# Reading an antibody interface, edit by edit

The target is the archaeal UPF0248 protein J2P12_04295, and the binder is an antibody Fv.

Target sequence: MRSLLSRILHGPGTYADIEVVYRHRGVPNDELTIKVSTISRLGRGWFMLADRETQIPYHRVLTVKNSRSGEILWKKRQPDQN

Starting design: VH: EVKLLESGPGLVQPSQTLSLTCTVSGFSLTSSTISWVRQPPGKGLEWIAAILFFGEKFYNSALKSRLSINRDTSKSQVFLKMNSLQTEDTAIYFCTRNGGDDDTNYWGPGTMVTVSS VL: DIQMTQSPPSLSASLGDKVTITCQASQDIEPFLAWYQQKPGKAPRQLIRYASILNLGTPSRFSGSGSGRDFSFSISNVASEDIASYYCLQGYEEVTFGAGTKLEIK

A model of the two together, with the target as the first chain:
Amino acid sequence: MRSLLSRILHGPGTYADIEVVYRHRGVPNDELTIKVSTISRLGRGWFMLADRETQIPYHRVLTVKNSRSGEILWKKRQPDQN
Amino acid sequence: EVKLLESGPGLVQPSQTLSLTCTVSGFSLTSSTISWVRQPPGKGLEWIAAILFFGEKFYNSALKSRLSINRDTSKSQVFLKMNSLQTEDTAIYFCTRNGGDDDTNYWGPGTMVTVSS
Amino acid sequence: DIQMTQSPPSLSASLGDKVTITCQASQDIEPFLAWYQQKPGKAPRQLIRYASILNLGTPSRFSGSGSGRDFSFSISNVASEDIASYYCLQGYEEVTFGAGTKLEIK
Repeated sequence: MRSLLSRILHGPGTYADIEVVYRHRGVPNDELTIKVSTISRLGRGWFMLADRETQIPYHRVLTVKNSRSGEILWKKRQPDQN
Repeated sequence: EVKLLESGPGLVQPSQTLSLTCTVSGFSLTSSTISWVRQPPGKGLEWIAAILFFGEKFYNSALKSRLSINRDTSKSQVFLKMNSLQTEDTAIYFCTRNGGDDDTNYWGPGTMVTVSS
Repeated sequence: DIQMTQSPPSLSASLGDKVTITCQASQDIEPFLAWYQQKPGKAPRQLIRYASILNLGTPSRFSGSGSGRDFSFSISNVASEDIASYYCLQGYEEVTFGAGTKLEIK
């Protein structure tokens, strides 16, 4: 996850379109969506929100998507039912 | 209007330190990633370094020992320094913006740096 | 380190032709590839990002495709304003340009 976010932020594409959906209990659908441009720091196991206080563990990320095209760049794999 | 403009010394001697400035307008450095790219005359493009909107820095590994990228967000300026210049460092140096409020990639016009004795 | 092999190094086409340029990476980099156009004496311009997404202002006759390690860039209905050099760029690890392809029109 950290490597993916780093590639988006310093890579060839624009990141203005890129959103991260992560698990957050107590809100509708238990999900929050942020733009990657609002990330204030990439840590080893977490990223920091724009408030420079709230750290989100990478394992809470559900989807990384392009909001303009609807393209899914990464999606958390659901466990196999078999 | 988004603009990037490189400035530099033009002609430098081998072993000297190159200092380049990218001055930006129409956007904030705290919302955009700035990269440096160079092009030797008649040759292809080479990515050099980047500084992310939150200040994290990345360097081309072949050049890293000679490079330093910094910025002053209040002056809307990004700086590139390259130590121990050689004739092979002769190139047009561009700064470019990744990210923004649309999917447009912006480039400066470039500045020519000639390393010659 | 990721090597990018871009081919051909040069192309000559007639107006209205379809041309295709390829880039092969030394490892899987999907979708972290972009295509750039550089007209003579000008700064580069990014045409395509994330292998296949056209940037704003890129004419629809330009297209990109690819998966894994193998990527293609095509111009349908080549026009005189397409005279340029074209570069792929990988951003998976240590951002690297391909060697470039010079397009000329007869």

Numbering is sequential along each chain, rather than by an antibody scheme. Binder residues carry HC or LC, for heavy or light chain; unprefixed residues are the target's. All structures and binding effects are computed estimates, untested by experiment.

The starting Fv sits over an early target helix and the loop that follows it. On the helix, HC Leu52, Phe53 and Phe54 gather around Leu9, HC Phe58 meets His10, and LC Phe32 and Tyr92 lie against Arg7. Along the loop, LC Ala34 and Leu89 flank Pro12, while HC Thr33 hydrogen-bonds to Tyr15. Salt bridges join HC Glu56 to Arg2 and LC Arg49 to Asp17.

Each candidate is built on the best design so far, the baseline, and compared with it.

## Candidate 1

The edits are HC L52Q and LC Y50H. In CDR-H2, HC Leu52 rests on Leu9 and His10. In CDR-L2, LC Tyr50 covers Gly13 and Ile18 and hydrogen-bonds to the Thr14 backbone.

The pair greatly weakens predicted binding. No reliable pose emerges, so new contacts are unknown. Both edits trade nonpolar surface for polarity, which may suit these sites poorly.

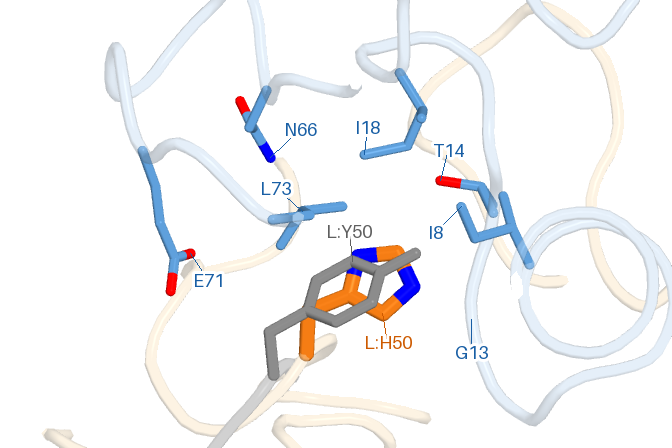
LC Y50H near target Gly13, Thr14 and Ile18, with the old side chain gray, the new one orange and target residues blue. The close-ups each come from a single predicted structure, whose polar contacts are dashed; the discussion ignores those that don't recur across predictions.

## Candidate 2

HC G100D and D103P both lie in CDR-H3. HC Gly100 only grazes Thr14 and Ala16, while HC Asp103 contacts Arg68 but sits near the like-charged Asp17.

The computed effect on binding is favorable, and both edits enter the baseline. HC Asp100 lies against Tyr15, Ala16 and Ser37, HC Pro103 has no steady contact, and neighboring loop residues pick up Thr14. Relieved repulsion and a stiffer loop are plausible reasons, though neither edit is tested alone.

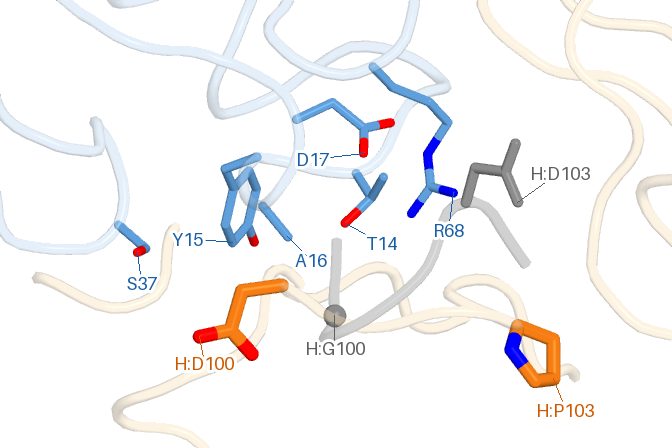
HC G100D and D103P with target Tyr15, Ala16, Asp17, Ser37 and Arg68.

## Candidate 3

HC F53R comes with LC Y50L and L89Y. HC Phe53 nestles among Leu9, Tyr15 and Ile39, LC Tyr50 covers Gly13 and Ile18, and LC Leu89, in CDR-L3, touches Pro12.

Versus the baseline, this candidate is predicted to bind far worse. Its placement is uncertain. Possible costs include charge in a largely nonpolar site, lost aromatic packing and crowding at Pro12.

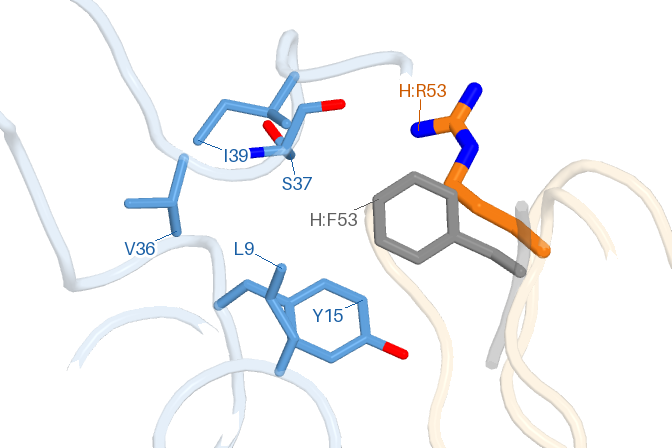
HC F53R, laid onto the earlier design's pose, among target Leu9, Tyr15 and Ile39.

## Candidate 4

Here HC F54R, N98R and D100S are combined. HC Phe54 spans Leu9 and Ser40 through Leu42. In CDR-H3, HC Asn98 skims the loop around Gly11, and HC Asp100 meets Tyr15, Ala16 and Ser37.

Incorporating them is expected to reduce affinity sharply. The model finds no dependable pose. One new arginine could repel Arg41, and the other may be too bulky for the loop.

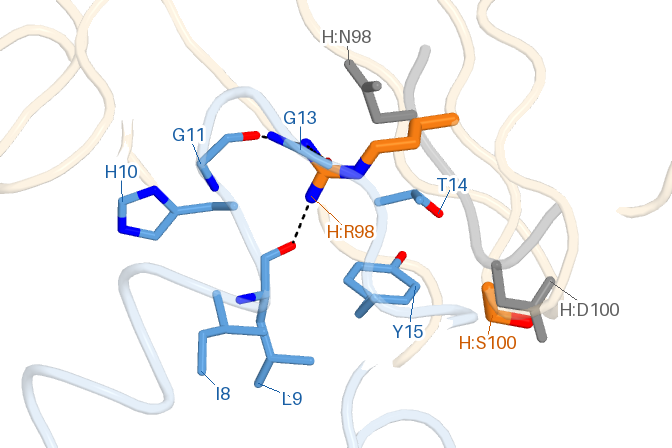
HC N98R and D100S with the target stretch from Ile8 to Tyr15.

## Candidate 5

HC T104N accompanies LC A34I and Y92E. HC Thr104 touches Thr14, LC Ala34 touches Pro12, and LC Tyr92 lies along Arg7, bonding to it through its own backbone.

The variant is predicted to lose much of its affinity. It has no trustworthy pose. Glutamate could in principle pair with Arg7, but it gives up a broad ring, and isoleucine may crowd Pro12.

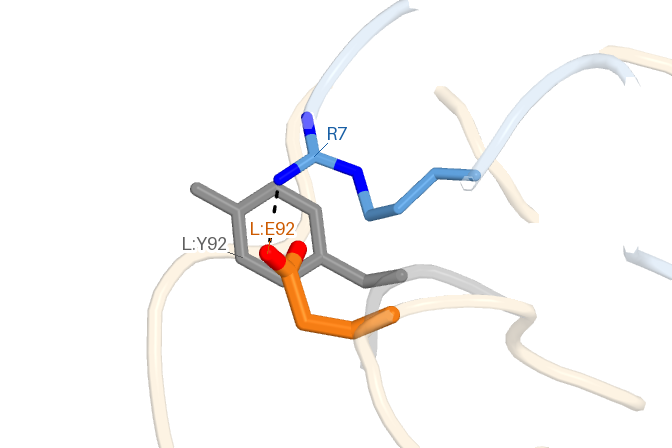
LC Y92E beside target Arg7.

## Candidate 6

LC F32Y and G91T each add bulk. In CDR-L1, LC Phe32 leans on Leu4, Arg7 and Ile8, while LC Gly91 brushes Arg7, Gly11 and Pro12.

Together they severely weaken modelled binding. Without a settled pose the cause is open, but there may be little room for an added hydroxyl or a branched side chain against the helix.

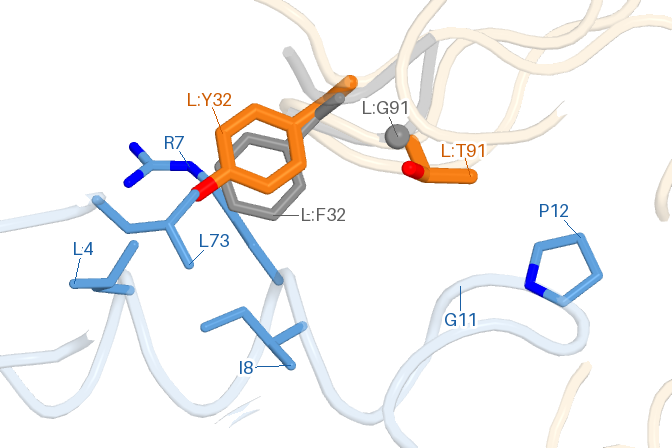
LC F32Y and G91T near target Leu4, Arg7, Ile8 and Pro12.

## Candidate 7

The edits are LC P31S and L89F. LC Pro31 contacts Glu71, and LC Leu89 contacts Pro12.

The prediction for binding is strongly unfavorable, and the complex cannot be placed reliably. Serine may loosen CDR-L1, while phenylalanine, like tyrosine earlier, may overfill the space by Pro12.

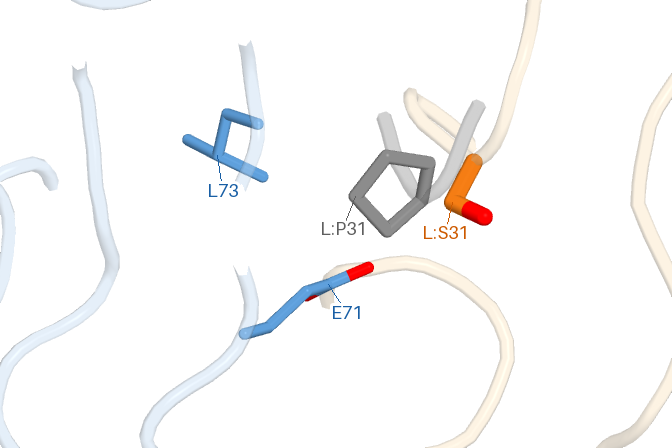
LC P31S near target Glu71 and Leu73.

## Candidate 8

HC S31R, L52I and N105Q touch all the heavy-chain CDRs. HC Ser31 now only grazes Tyr15, HC Leu52 rests on Leu9 and His10, and HC Asn105 has no steady partner.

Against the baseline, the variant is predicted to bind far better, and all three edits are carried forward. HC Arg31 bonds to Tyr15 through its backbone, HC Ile52 keeps the same partners, and HC Gln105 brushes Pro12 and Thr14. Elsewhere, HC Phe53 regains Ser37, HC Phe54 reaches Ile39 and HC Asn98 bonds to the Gly11 backbone, although HC Asp100 loosens its packing. The loops may seat better overall, but no single edit can be credited.

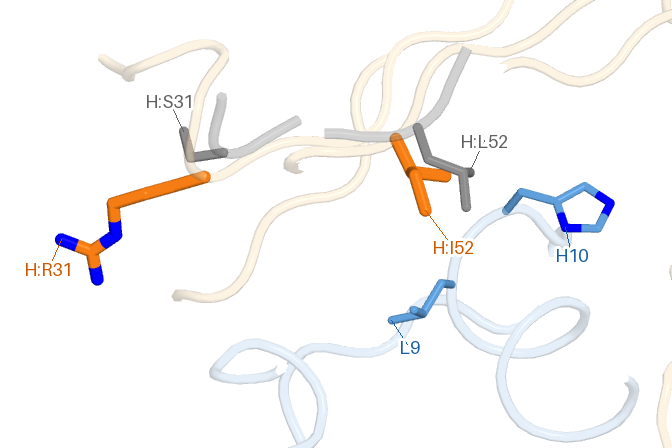
HC L52I and S31R, shown with target Leu9 and His10.

## Candidate 9

HC N98K is paired with HC D100G. HC Asn98 contacts Thr14 and Tyr15 and bonds to the Gly11 backbone, while HC Asp100 lightly touches Tyr15, Ala16, Lys35 and Ser37.

These edits are expected to reduce affinity. HC Lys98 bonds to the backbones of Ile8, Gly11 and Gly13, and HC Gly100 makes little contact. Backbone bonds from HC Thr33 to Tyr15 and HC Pro103 to Thr14 disappear. New hydrogen bonds may not repay the cost of taking a charge out of water.

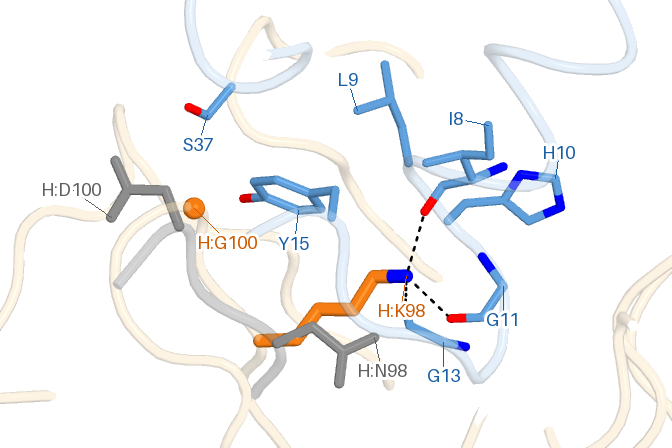
HC N98K and D100G with target Ile8, Gly11, Gly13, Tyr15 and Ser37.

## Candidate 10

The edits are HC F53Y and D102S. HC Phe53 sits against Leu9, Tyr15 and Ser37, while HC Asp102 just reaches Ala16.

The variant gains predicted affinity and becomes the baseline. HC Tyr53 keeps the ring's contacts, adds Ile39, and hydrogen-bonds to the backbones of Val36, Ser37 and Ile39. HC Ser102 remains peripheral. The hydroxyl is the likelier contributor, satisfying backbone groups where a short helix ends, though the edits are not separated.

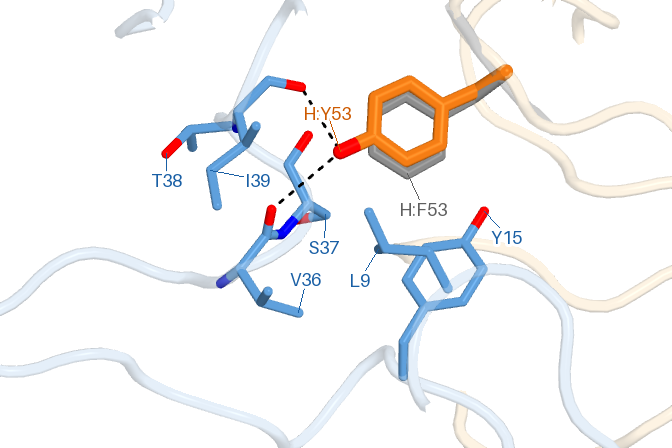
HC F53Y among target Leu9, Tyr15, Val36, Ser37 and Ile39.

## Candidate 11

HC Y53N comes with HC D100P. HC Tyr53 supplies both ring packing and bonds to the target backbone, and the HC Asp100 backbone now bonds to Lys35.

The pair markedly weakens predicted binding. HC Asn53 retains only a bond to the Ile39 backbone. HC Pro100 lies on Tyr15 and Ser37 but loses the Lys35 bond. A small amide probably cannot fill the ring's space.

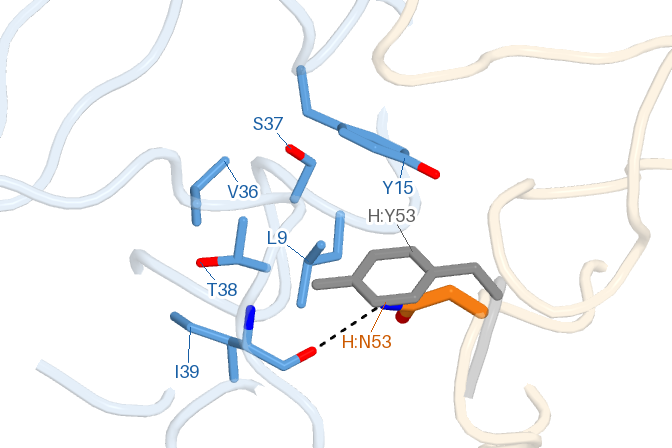
HC Y53N near target Leu9, Tyr15 and Ile39.

## Candidate 12

HC Y53V and F58L replace aromatics in CDR-H2. HC Tyr53 reaches from Leu9 to the backbone around Ser37, and HC Phe58 rests on His10.

The computed verdict on binding is strongly unfavorable. HC Leu58 still meets His10, but HC Val53 touches only Tyr15. Valine is nonpolar, yet seems too short, and its side chain cannot hydrogen-bond.

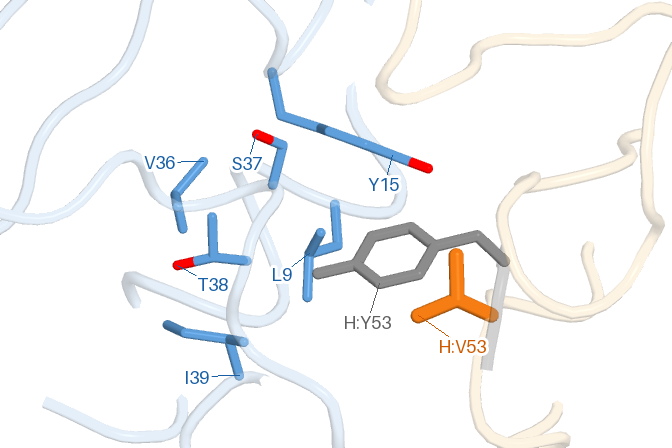
HC Y53V with target Leu9, Tyr15 and Ser37.

## Candidate 13

HC F54I joins LC P31F and Y92P. HC Phe54 covers Leu9 and Ile39 through Leu42, LC Pro31 now skims Glu71, and LC Tyr92 both packs against and hydrogen-bonds to Arg7.

Relative to the baseline, modelled binding is much worse. HC Ile54 keeps only Ser40, LC Phe31 grazes Leu73, and LC Pro92 touches Arg7 without bonding to it. LC Glu30 gains a salt bridge to Arg7, apparently too little to offset the lost rings.

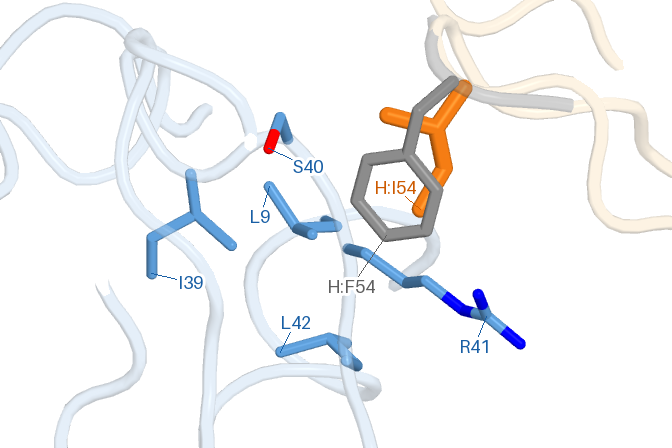
HC F54I beside target Leu9, Ser40, Arg41 and Leu42.

## Candidate 14

The edits are HC I52L, Y53K and P103G. HC Ile52 and Tyr53 share Leu9, while HC Pro103 now touches Asp17 and makes a backbone bond to Thr14.

Incorporating them should greatly reduce affinity, by the model's estimate. HC Leu52 keeps only His10, and HC Gly103 hardly meets Thr14. HC Lys53 bonds to the Ser37 and Ile39 backbones but loses the packing, suggesting that these bonds alone are insufficient.

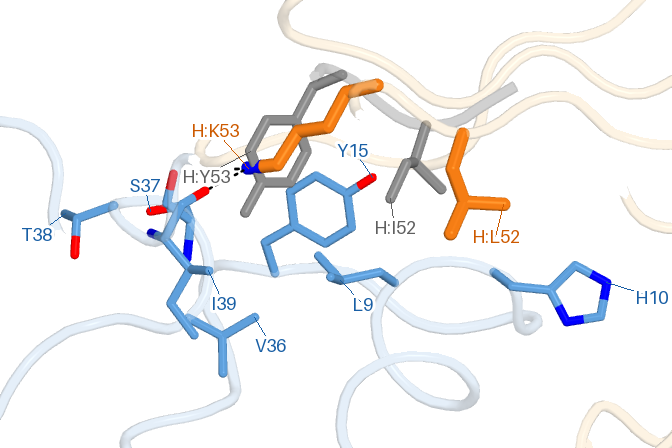
HC Y53K and I52L near target Leu9, His10, Ser37 and Ile39.

## Candidate 15

HC Y53M is combined with HC G99S. HC Tyr53 fills the site between Leu9, Tyr15 and Ile39, and HC Gly99 brushes Tyr15 and Ala16.

The variant is predicted to suffer a large loss of affinity. HC Ser99 remains marginal, while HC Met53 touches Leu9 and Ser37 without hydrogen bonds. This complements the lysine case: partial packing alone also seems insufficient.

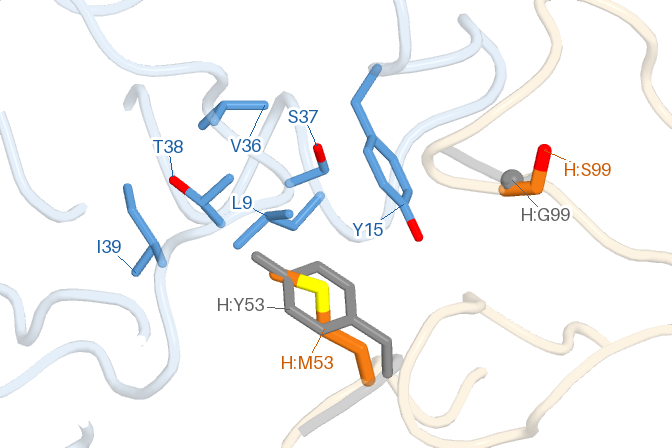
HC Y53M and G99S with target Leu9, Tyr15 and Ser37.

## Candidate 16

HC Y53G and N98Y remove one tyrosine and add another. HC Tyr53 contacts Leu9, Tyr15, Ser37 and Ile39, and HC Asn98 engages Gly11, Thr14 and Tyr15.

The combination greatly weakens computed binding. HC Gly53 has no steady contact. HC Tyr98 bonds to the His10 and Gly11 backbones and lies along the loop, but this apparently cannot make up for the emptied site.

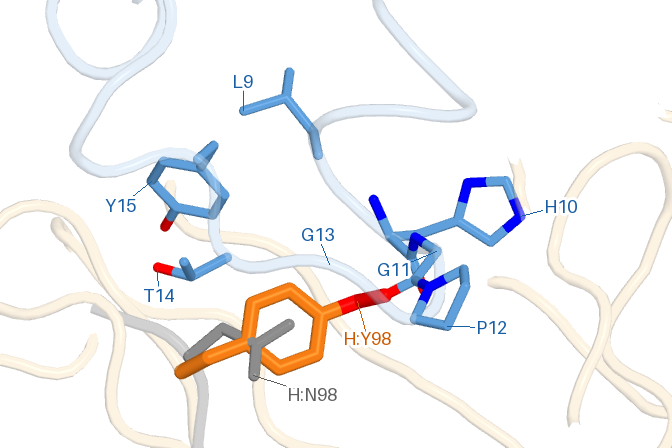
HC N98Y near target His10, Gly11, Gly13 and Tyr15.

## Candidate 17

HC D100E accompanies LC Y50N and L89A. HC Asp100 bonds to Lys35 through its backbone. LC Tyr50 covers Gly13, Ile18 and Leu73 and bonds to Thr14, while LC Leu89 meets Pro12.

The predicted effect on binding is heavily unfavorable. HC Glu100 touches Ser37 and loses the Lys35 bond, while LC Asn50 and Ala89 make only glancing contacts. Both smaller LC side chains probably leave gaps against the loop.

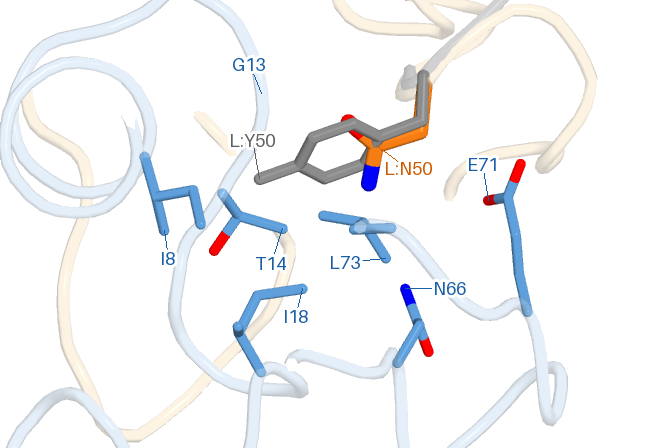
LC Y50N with target Gly13, Thr14, Ile18 and Leu73.

## Candidate 18

HC D100Q and Q105L come with LC Q90V. HC Asp100 holds its backbone bond to Lys35, HC Gln105 skims Pro12 and Thr14, and LC Gln90 skims Pro12.

Compared with the baseline, this candidate is expected to bind far worse. HC Gln100 lies on Tyr15 and Ser37, HC Leu105 meets Thr14, and LC Val90 stays marginal. Bonds to Lys35, Gly11 and Thr14 are lost, though one to Gly13 appears. CDR-H3 may shift, but the contacts do not clearly explain so large a drop.

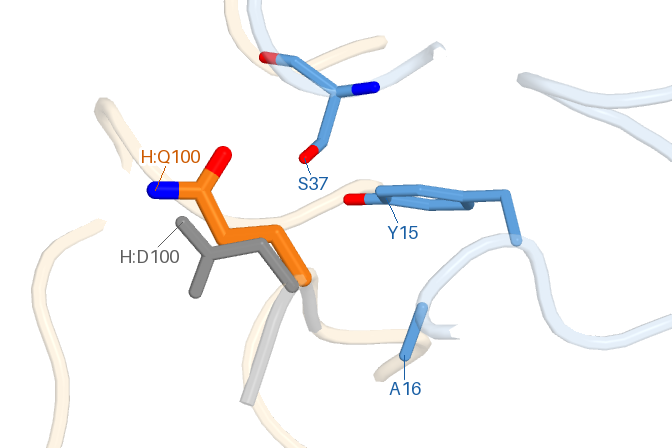
HC D100Q near target Tyr15, Ala16 and Ser37.

## What the target asks of a binder

Candidate 10 is the best design, with a confidently modelled interface and far better predicted binding than the start. It carries HC S31R, L52I, F53Y, G100D, D102S, D103P and N105Q.

Final design: VH: EVKLLESGPGLVQPSQTLSLTCTVSGFSLTRSTISWVRQPPGKGLEWIAAIIYFGEKFYNSALKSRLSINRDTSKSQVFLKMNSLQTEDTAIYFCTRNGDDSPTQYWGPGTMVTVSS VL: DIQMTQSPPSLSASLGDKVTITCQASQDIEPFLAWYQQKPGKAPRQLIRYASILNLGTPSRFSGSGSGRDFSFSISNVASEDIASYYCLQGYEEVTFGAGTKLEIK

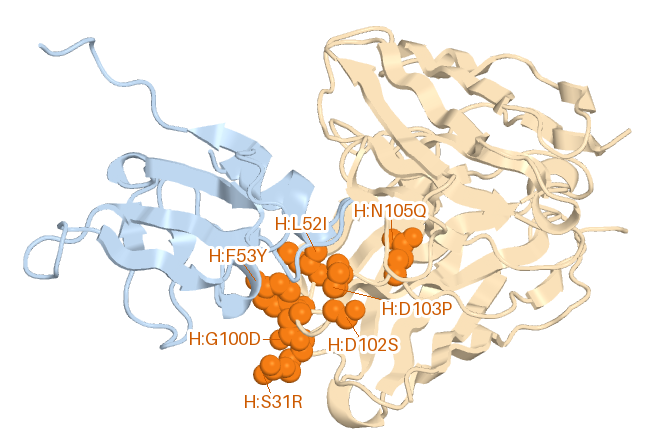
The whole final complex, with the target pale blue, the binder pale orange and side chains that differ from the start as orange spheres.

Because edits always come in groups, single-position preferences are inferences. The predictions favor a hydrophobic CDR-H2 cluster around Leu9: HC Ile52, HC Phe54 and especially HC Tyr53, which combines ring packing with bonds to the backbone of Val36, Ser37 and Ile39.

Along the target loop, they favor compact HC Asn98, HC Asp100, and HC Pro103 in place of an acid near Asp17. The light chain does best unchanged, with aromatic LC Phe32 and Tyr92 at Arg7, LC Tyr50 over Gly13, and modestly sized LC Ala34 and Leu89 at Pro12.

The predictions argue against stripping these rings, crowding Pro12, or putting long, positive side chains at HC positions 53, 54 and 98. They favor adding hydrogen bonds while keeping the existing packing intact.